Q: The target is a pectinesterase from Rossellomorea marisflavi, with the sequence: MSDQIQFTSYLEENLPKLGLGVPAVTTDTHKMYVGSNQGNLEIVNSENLQKVAGLTSSRVNIYVDSVGGSGSNDGSAARPFKTLQQAVDSIPKVINYDRFIFVKDGTYNEEVVVKSISGAAIYFQRMDGTVNADTPTGIVVKSMTFYDISGLCRIDHFEFMGEPEKTSASIRFSRTQ

The starting design is a 63-residue minibinder: MKALTLDFEGLGQSPYTEEDVERVKETIKEDAKKSGVIITDDTLKVEIDEDGNTLFIYIKPEQ

Predicted complex (target, then binder):
């Protein structure tokens, strides 16, 4: 162990105005700050990030594969989700960066519901990027419903199967439910 | 069945009106055309419920 850096510490009520770029920690509230020309800025740690759901440092990619995926997977490229709803359910209610749901071609026997997500866009992107005369099929779902969504939504190469004996909407939008 | 690529930007807010219905129809037809899919009034229906709270889109594949 060569060197360690120790930040100056304070009780929250004693925290002074920090000089520009000067870090500090609080011992009672367990917060981290850096001084700025707009006052002390709180630097959110990993514990506080769970309280500010959806804040990330970049866009988030989520992967779905109806054949190779699993309900116990984490939605990464190496371990894709099995269902579209799994991917949607992994998205926090408030997001600051776009979510790209990369979907492998296949049949997803689902009525997908995207509810109460705001802040940034949600893209359902076809992972198998080629559509031609030999491979015209893409991503097949029963239906999609969007409730109280504030950002852009996009679907890429989706087909809607529906039920033969019933007239069911392919897509529903409801801002007030 | 043909696969569609659709963007749902700017579909309006509840309560939806008949103007919204017509705008949504045109948006879907334009987006489908960009993907090489021709959607007609025989294969596309857009409706709103009695209160205008929900917009329903029905897309049937051409035979």
């Amino acid at each position: 162990m060569s060197d360690q850096i120790q930040f100056t510490s304070y009780l929250e009520e004693n925290l002074p105005k920090l000089g520009l770029g000067v870090p500090a920690v609080t011992t009672d509230t367990h917060k981290m700050y850096v001084g700025s020309n707009q006052g002390n800025l709180e630097i959110v740690n990993s514990e506080n990030l769970q309280k500010v759901a959806g804040l990330t440092s970049s866009r988030v990619n989520i992967y779905v594969d109806s054949v190779g995926g699993s309900g116990s997977n984490d939605g990464s490229a190496a371990r894709p989700f099995k269902t579209l709803q799994q991917a949607v359910d992994s998205i926090p209610k408030v997001i600051n960066y776009d979510r790209f749901i990369f979907v492998k071609d296949g049949t997803y026997n689902e009525e997908v519901v995207v509810k109460s997500i705001s802040g940034a866009a949600i893209y359902f992107q076809r992972m198998d990027g080629t559509v031609n005369a030999d491979t015209p099929t893409g991503i097949v779902v029963k239906s999609m419903t969007f409730y109280d969504i504030s950002g852009l939504c996009r679907i890429d190469h989706f087909e809607f199967m529906g039920e033969p004996e019933k007239t069911s909407a392919s897509i529903r939008f409801s801002r007030t439910q | 069945m043909k696969a569609l690529t659709l963007d749902f930007e700017g579909l309006g807010q509840s309560p939806y009106t008949e103007e919204d219905v017509e705008r949504v129809k045109e948006t879907i037809k334009e987006d489908a055309k960009k993907s090489g899919v021709i959607i007609t009034d025989d294969t596309l229906k857009v409706e709103i419920d009695e209160d205008g709270n929900t917009l329903f889109i029905y897309i049937k594949p051409e035979q």

How does it sit on the target?

A: All structures and outcomes here are computed, so any statement about binding is a prediction from a model, not a measurement. Two binder strands pair with target strands through backbone hydrogen bonds. Binder residues 4 to 9 run along the target's Leu152 to Phe158, and binder residues 54 to 59 follow its Thr167 to Ser174. The binder's Leu6, Phe8, Leu55 and Ile57 rest on a hydrophobic patch that includes the target's Ile155, Ile171 and Phe173.

Q: Each round mutates the best design so far, the incumbent. What does Ala3Ser/Leu6Ile do?

A: The modelled interface improves, and this becomes the incumbent. Ser3, in the binder's opening loop, lies against the target's His157 and Phe158 as alanine did, while Ile6 retains leucine's backbone bond and packing with target Ile155. Farther away, binder Tyr16 gains a hydrogen bond to the backbone of target Arg175. Neither mutation can be credited separately.

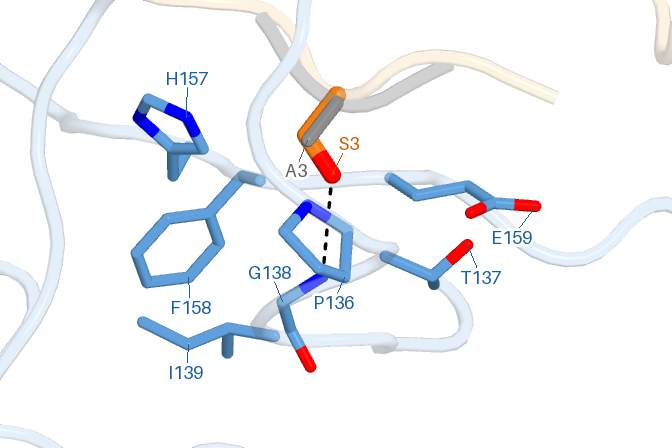
Ala3Ser near the target's His157 and Phe158, with the old side chain gray, the new one orange and target residues blue. In every panel, a dashed line is a polar contact in that particular model; a bond that most other predictions lack is treated as absent in the text.

Q: And Ile6Leu/Leu55Ile?

A: It ranks far lower and is dropped. The model cannot place the binder reliably, so there are no new contacts to read. The starting design already accommodated Leu6, which casts suspicion on strand position 55, where leucine lay against target Phe173.

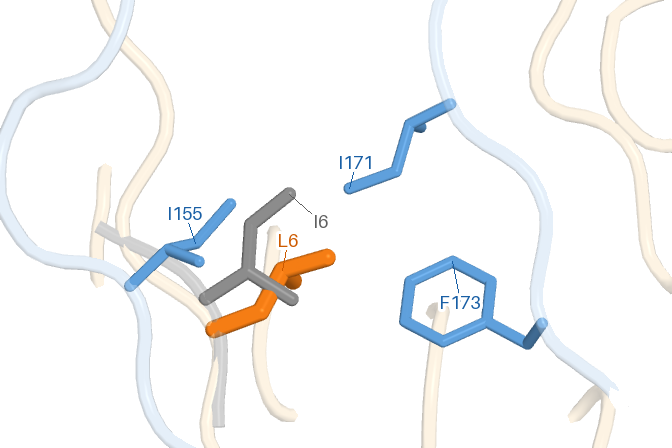
Ile6Leu beside the target's Ile155, Ile171 and Phe173.

Q: What about Phe8Ile/Val37Ala?

A: The pair is predicted to diminish binding and is not kept. In the binder's first strand, Phe8 reached the target's Phe146, Cys153, Ile155, Ile171 and Phe173. Isoleucine keeps the backbone pairing but touches only Cys153 and Phe173, so it probably underfills this hydrophobic site. Loop residue 37 has no lasting target contact either way, though it could matter through the fold.

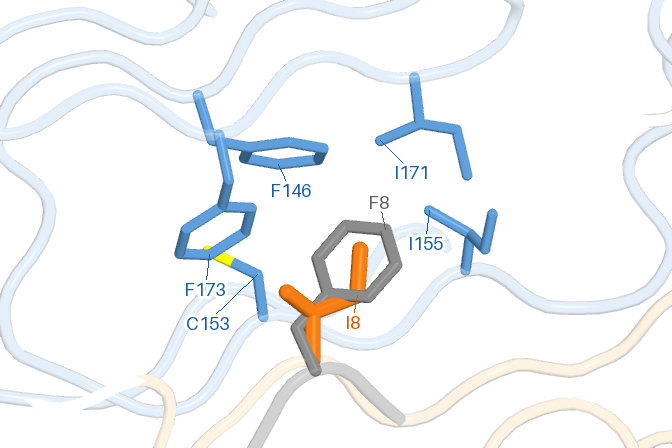
Phe8Ile among the target's Phe146, Cys153, Ile155, Ile171 and Phe173.

Q: How does Ser14Arg/Phe56Asp fare?

A: The ranking is about level, so the incumbent stays. Arg14, in a binder loop, gives up serine's backbone pairing with target Arg175, though it still hydrogen-bonds there and spreads along Arg175 to Gln177. On the strand, Asp56 replaces phenylalanine's packing on target Arg172 with a salt bridge. Gains and losses may cancel.

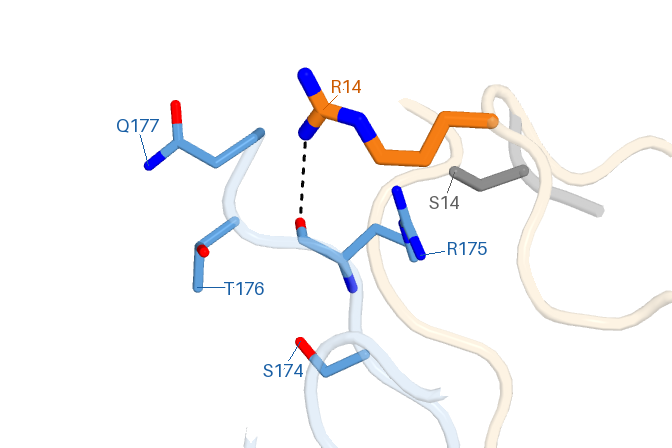
Ser14Arg beside the target's Arg175, Thr176 and Gln177.

Q: What comes of Thr5Glu/Ser35Leu?

A: The modelled interaction gets much weaker, and both are discarded. Binder Thr5 hydrogen-bonded to the target's Asp156 and the backbone of His157. Glutamate instead forms a salt bridge with target Arg154, but it also brings negative charge near Asp156, a possible cost. In the binder's helix, Leu35 loses serine's faint contact with target Ala133. Either mutation could be responsible.

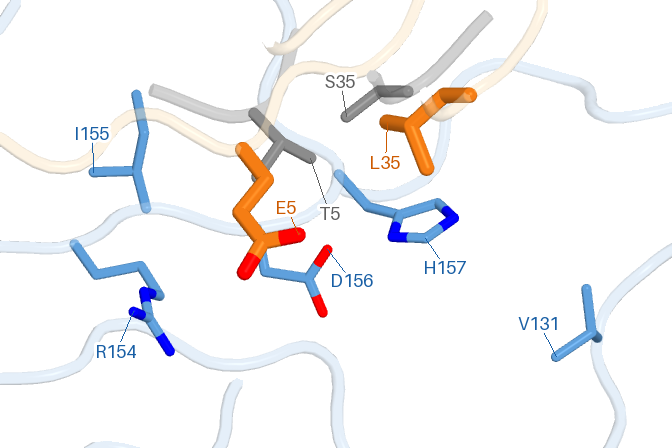
Thr5Glu/Ser35Leu, with the target's Arg154, Asp156 and His157.

Q: And Thr5Arg/Phe56Leu?

A: Predicted binding is essentially unchanged, and the incumbent remains. Arg5 packs against the target's Arg154 and Asp156, despite sharing the former's charge. It also lacks threonine's hydrogen bonds, so their loss alone is unlikely to explain the previous round. Leu56 covers target Ala169 and Arg172 as phenylalanine did, suggesting that a ring is optional there.

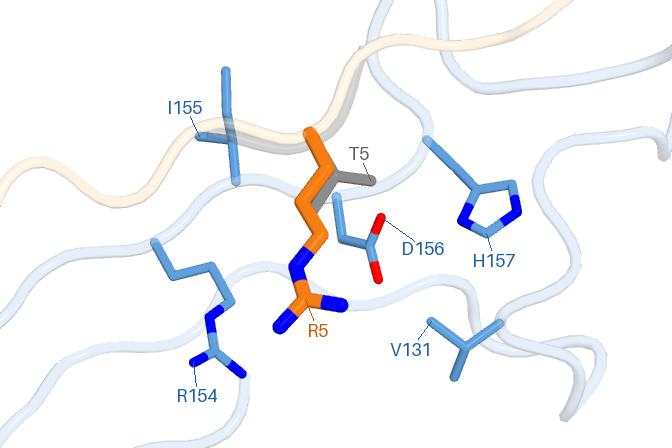
Thr5Arg near the target's Arg154 and Asp156.

Q: What happens with Met1Ser/Ser3Pro?

A: This is predicted to boost binding, and both mutations carry forward. At the binder's tip, Ser1 only grazes target Glu159, where methionine packed. Pro3 stays against target His157 and trades Phe158 for Glu159. Elsewhere, binder Asp7 gains a salt bridge with target Arg154. Proline may stiffen the approach to the first strand, but its effect is not isolated.

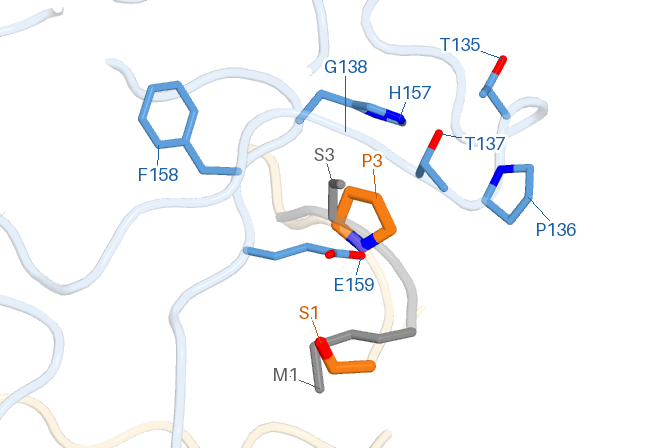
Ser3Pro and Met1Ser near the target's His157, Phe158 and Glu159.

Q: How about Ser14Arg/Ser35Gln?

A: The modelled interface deteriorates, so the pair is set aside. Binder Ser14 hydrogen-bonded to target Arg175 and packed against it, whereas arginine merely brushes Arg175 and Gln177. Gln35 adds only glancing contact with the target's Ala133 and His157, which may be too little to compensate.

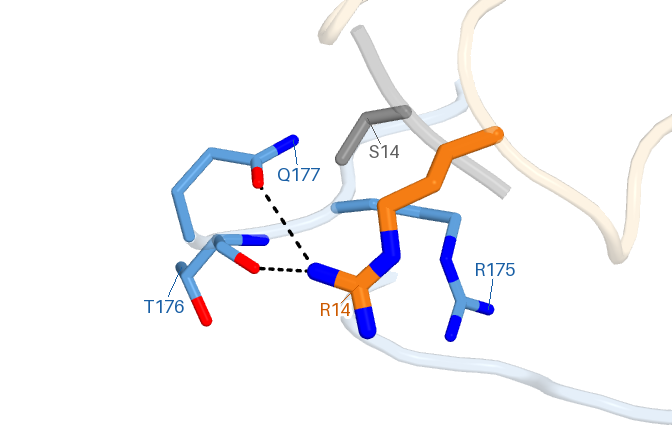
Ser14Arg with the target's Arg175 to Gln177.

Q: What does Ile6Trp do?

A: It ranks higher and takes over as the incumbent. Isoleucine packed only on target Ile155. Tryptophan keeps that contact and the backbone bond, and extends to Ile171 and Phe173. Binder Phe8 gives up target Ile155 and Ile171 while regaining Phe146. The broad indole ring probably covers the hydrophobic patch more fully, bridging the two target strands.

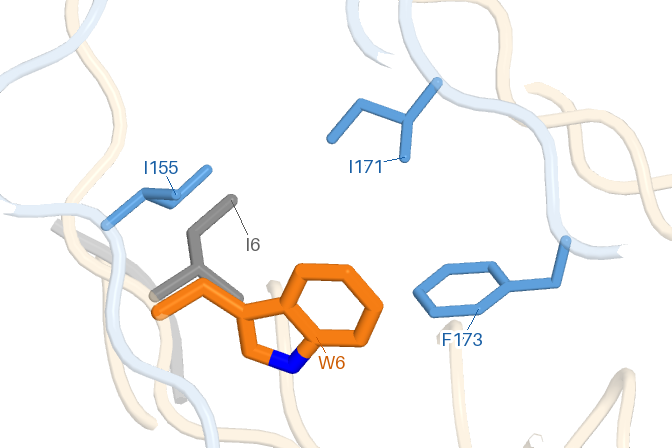
Ile6Trp against the target's Ile155, Ile171 and Phe173.

Q: And Gly12Leu/Tyr58Thr?

A: The prediction is for greatly diminished binding, and neither is retained. Binder Gly12 made a backbone bond with target Ile149. Leucine instead touches Ser150 and bonds to Arg175, while binder Gly10 loses its own bond to Ser150. The loop may need glycine's flexibility. On the strand, Thr58 only skims the target's Ser168 and Ala169, which tyrosine covered, so either change could be costly.

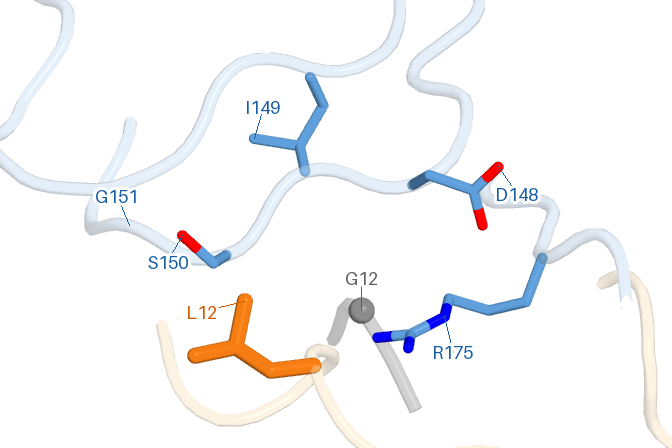
Gly12Leu near the target's Ile149, Ser150 and Arg175.

Q: What about Asn53Asp/Leu55Ile?

A: The modelled interface deteriorates sharply, leaving the incumbent in place. Asp53 preserves asparagine's backbone bond to target Ser174. Ile55 still pairs with the backbone of target Phe173 but no longer packs against that residue. The binder's Gly10 and Gly12 also lose their bonds to the target's Ser150 and Ile149.

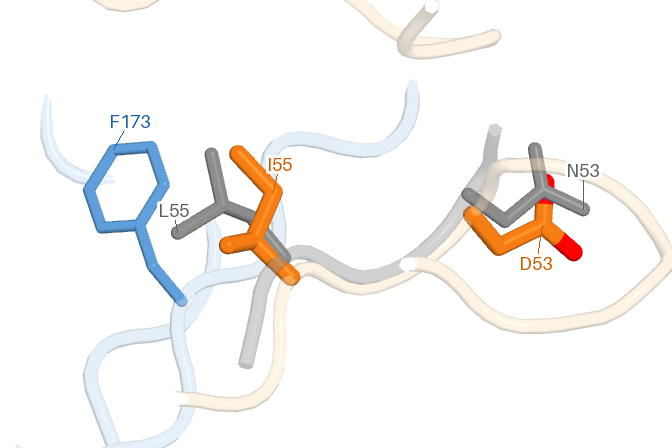
Asn53Asp/Leu55Ile, with the target's Phe173.

Q: And Leu11Met/Asn53Asp?

A: It ranks about the same and is not adopted. Met11 rests on target Phe173 as leucine did, and Asp53 again holds the backbone bond to target Ser174. Aspartate appears tolerated in this loop, which points to Ile55 in the previous round.

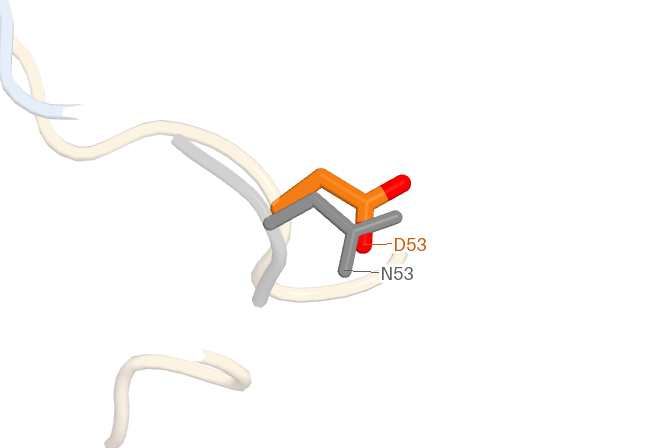
Asn53Asp, with no target residue near enough to be drawn.

Q: What does Leu11Met do alone?

A: The modelled interaction holds steady, and Leu11 stays. Both side chains pack on target Phe173, and nothing else shifts. Either flexible hydrophobic residue seems to suit this loop position.

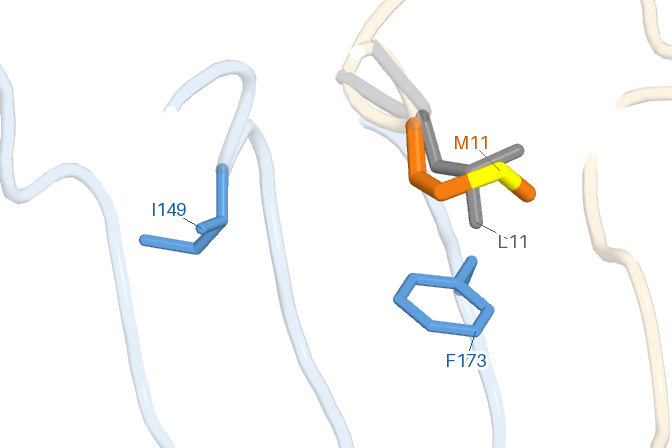
Leu11Met beside the target's Ile149 and Phe173.

Q: And Leu55Ile alone?

A: It is predicted to diminish binding severely and is rejected. Again the packing on target Phe173 disappears, along with the backbone bonds from binder Gly10 and Gly12. This mutation is therefore enough to cause a large drop. Isoleucine matches leucine in size but branches closer to the backbone, and that shape probably fails to meet the ring.

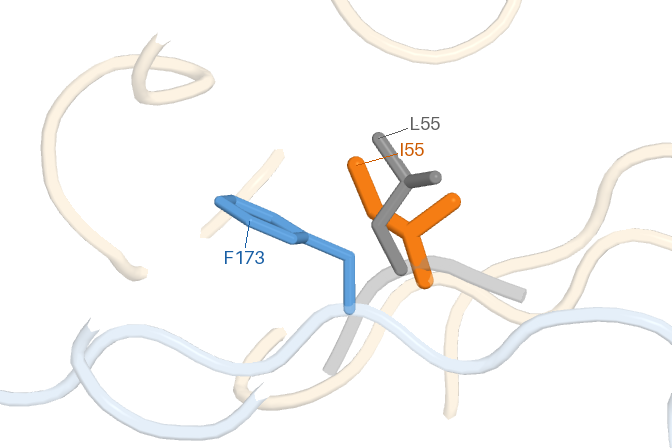
Leu55Ile next to the target's Phe173.

Q: How does Ser14Arg/Ser35Gln fare now that Trp6 is present?

A: It ranks much lower, so the incumbent stands. Binder Ser14 only grazed target Arg175, arginine only grazes Gln177, and residue 35 has no persistent target contact. The losses lie elsewhere: binder Trp6 leaves target Phe173, and Gly12 and Asn53 lose their bonds to target Ile149 and Ser174. How the mutations cause this is unclear.

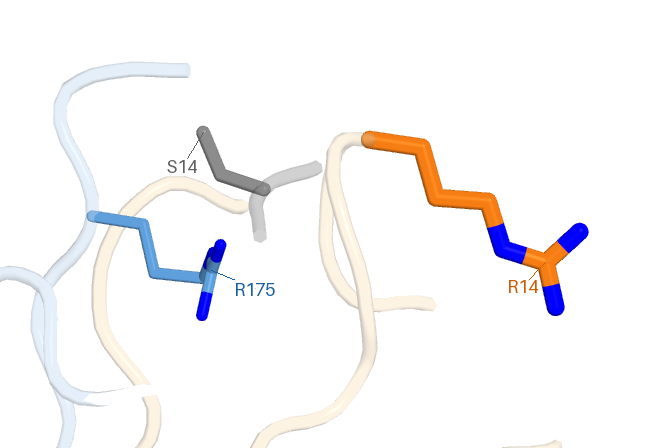
Ser14Arg near the target's Arg175.

Q: What about Ser14Arg by itself?

A: The modelled interaction gets weaker, and serine is kept. Arginine packs on target Arg175 more than serine did, but binder Thr54 loses its packing on target Ser174. Like charges may contribute, although Arg14 did no net harm alongside Asp56 earlier. The drop is smaller than in the previous round, suggesting that Gln35 added to that one.

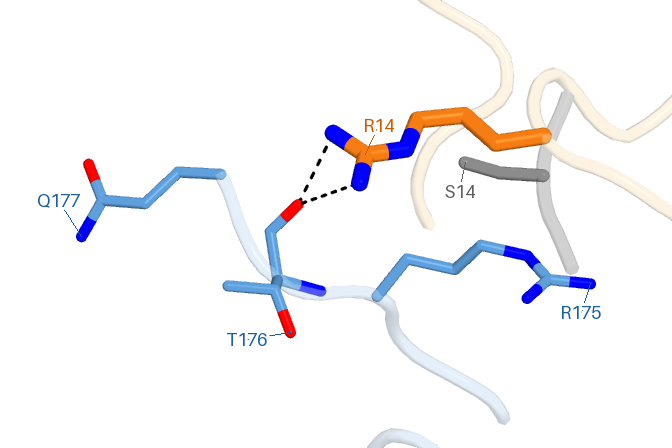
Ser14Arg alongside the target's Arg175, Thr176 and Gln177.

Q: And Phe56Asp/Tyr58Phe?

A: This ranks lower and is not carried forward. Asp56 again swaps packing on target Arg172 for a salt bridge, and Phe58 covers target Ser168 and Ala169 as tyrosine did. Meanwhile, binder Thr54 moves from target Ser174 to Arg172, and Trp6 loses target Ile155. The salt bridge brings no net gain, but the cost cannot be assigned to either mutation.

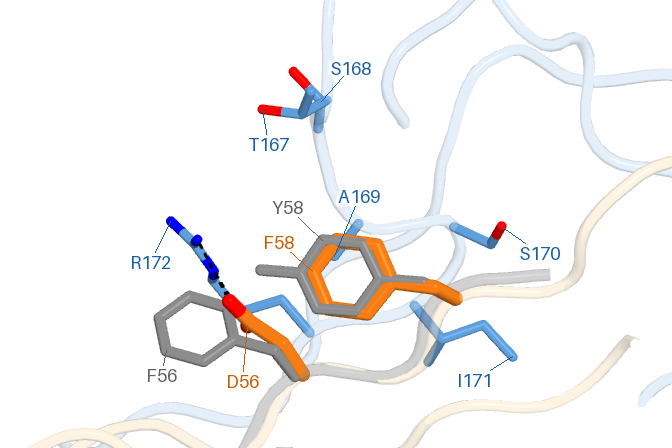
Tyr58Phe and Phe56Asp along the target's Thr167 to Arg172.

Q: What does Ser14Ile do?

A: The modelled interface deteriorates, and the incumbent is unchanged. Isoleucine packs on target Arg175, but binder Gly10 shifts its bond from target Ser150 to Gly151, Gly12 loses Ile149, and Tyr16 leaves Phe173. Since an uncharged replacement also does worse, bulk may be what disturbs this loop in the current design.

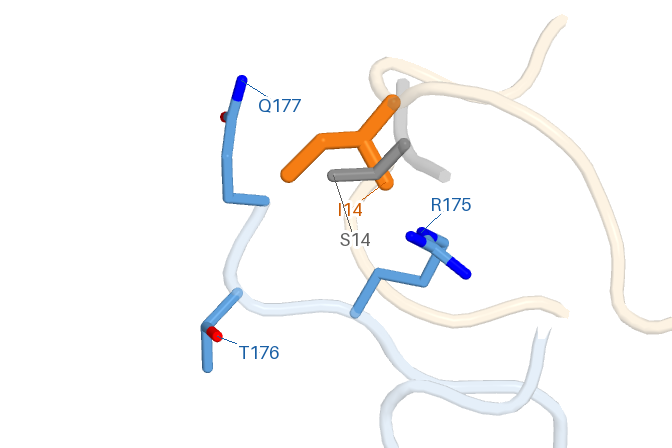
Ser14Ile beside the target's Arg175 to Gln177.

Q: Which design is best overall?

A: The one from the Ile6Trp round, which carries Met1Ser/Ala3Pro/Leu6Trp relative to the start. It ranks far higher than the starting design, and its interface is predicted with confidence.

Its sequence is: SKPLTWDFEGLGQSPYTEEDVERVKETIKEDAKKSGVIITDDTLKVEIDEDGNTLFIYIKPEQ

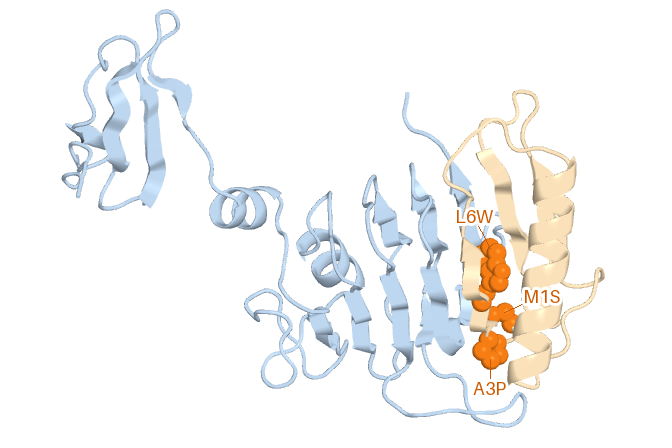
The final complex, with the target pale blue, the binder pale orange and side chains that differ from the start as orange spheres.

Q: What does this target want from a binder?

A: The predictions favor two strands that pair with the target's backbone, along Cys153 to Phe158 and Ser170 to Phe173, with hydrophobic side chains covering its Ile155, Ile171 and Phe173. On the binder, that means a large aromatic tryptophan at 6 and leucine at 55, the best-supported choices, probably with phenylalanine at 8. Ile57 contributes to the same patch but is untested, and position 11 accepts leucine or methionine.

Around that core, they favor Ser1 and Pro3 together, a small serine at 14, and the glycines at 10 and 12 that bond to the target's Ser150 and Ile149. Binder Thr5, Phe56 and Tyr58 are reasonable to retain, though the evidence comes from paired mutations.

Above all, the predictions argue against isoleucine at 55. They also disfavor bulky residues at 14 and, less certainly, shrinking 8 or 58, replacing Gly12, or placing glutamate at 5. New salt bridges from 5 or 56 to the target's arginines bring no predicted advantage in the combinations tried.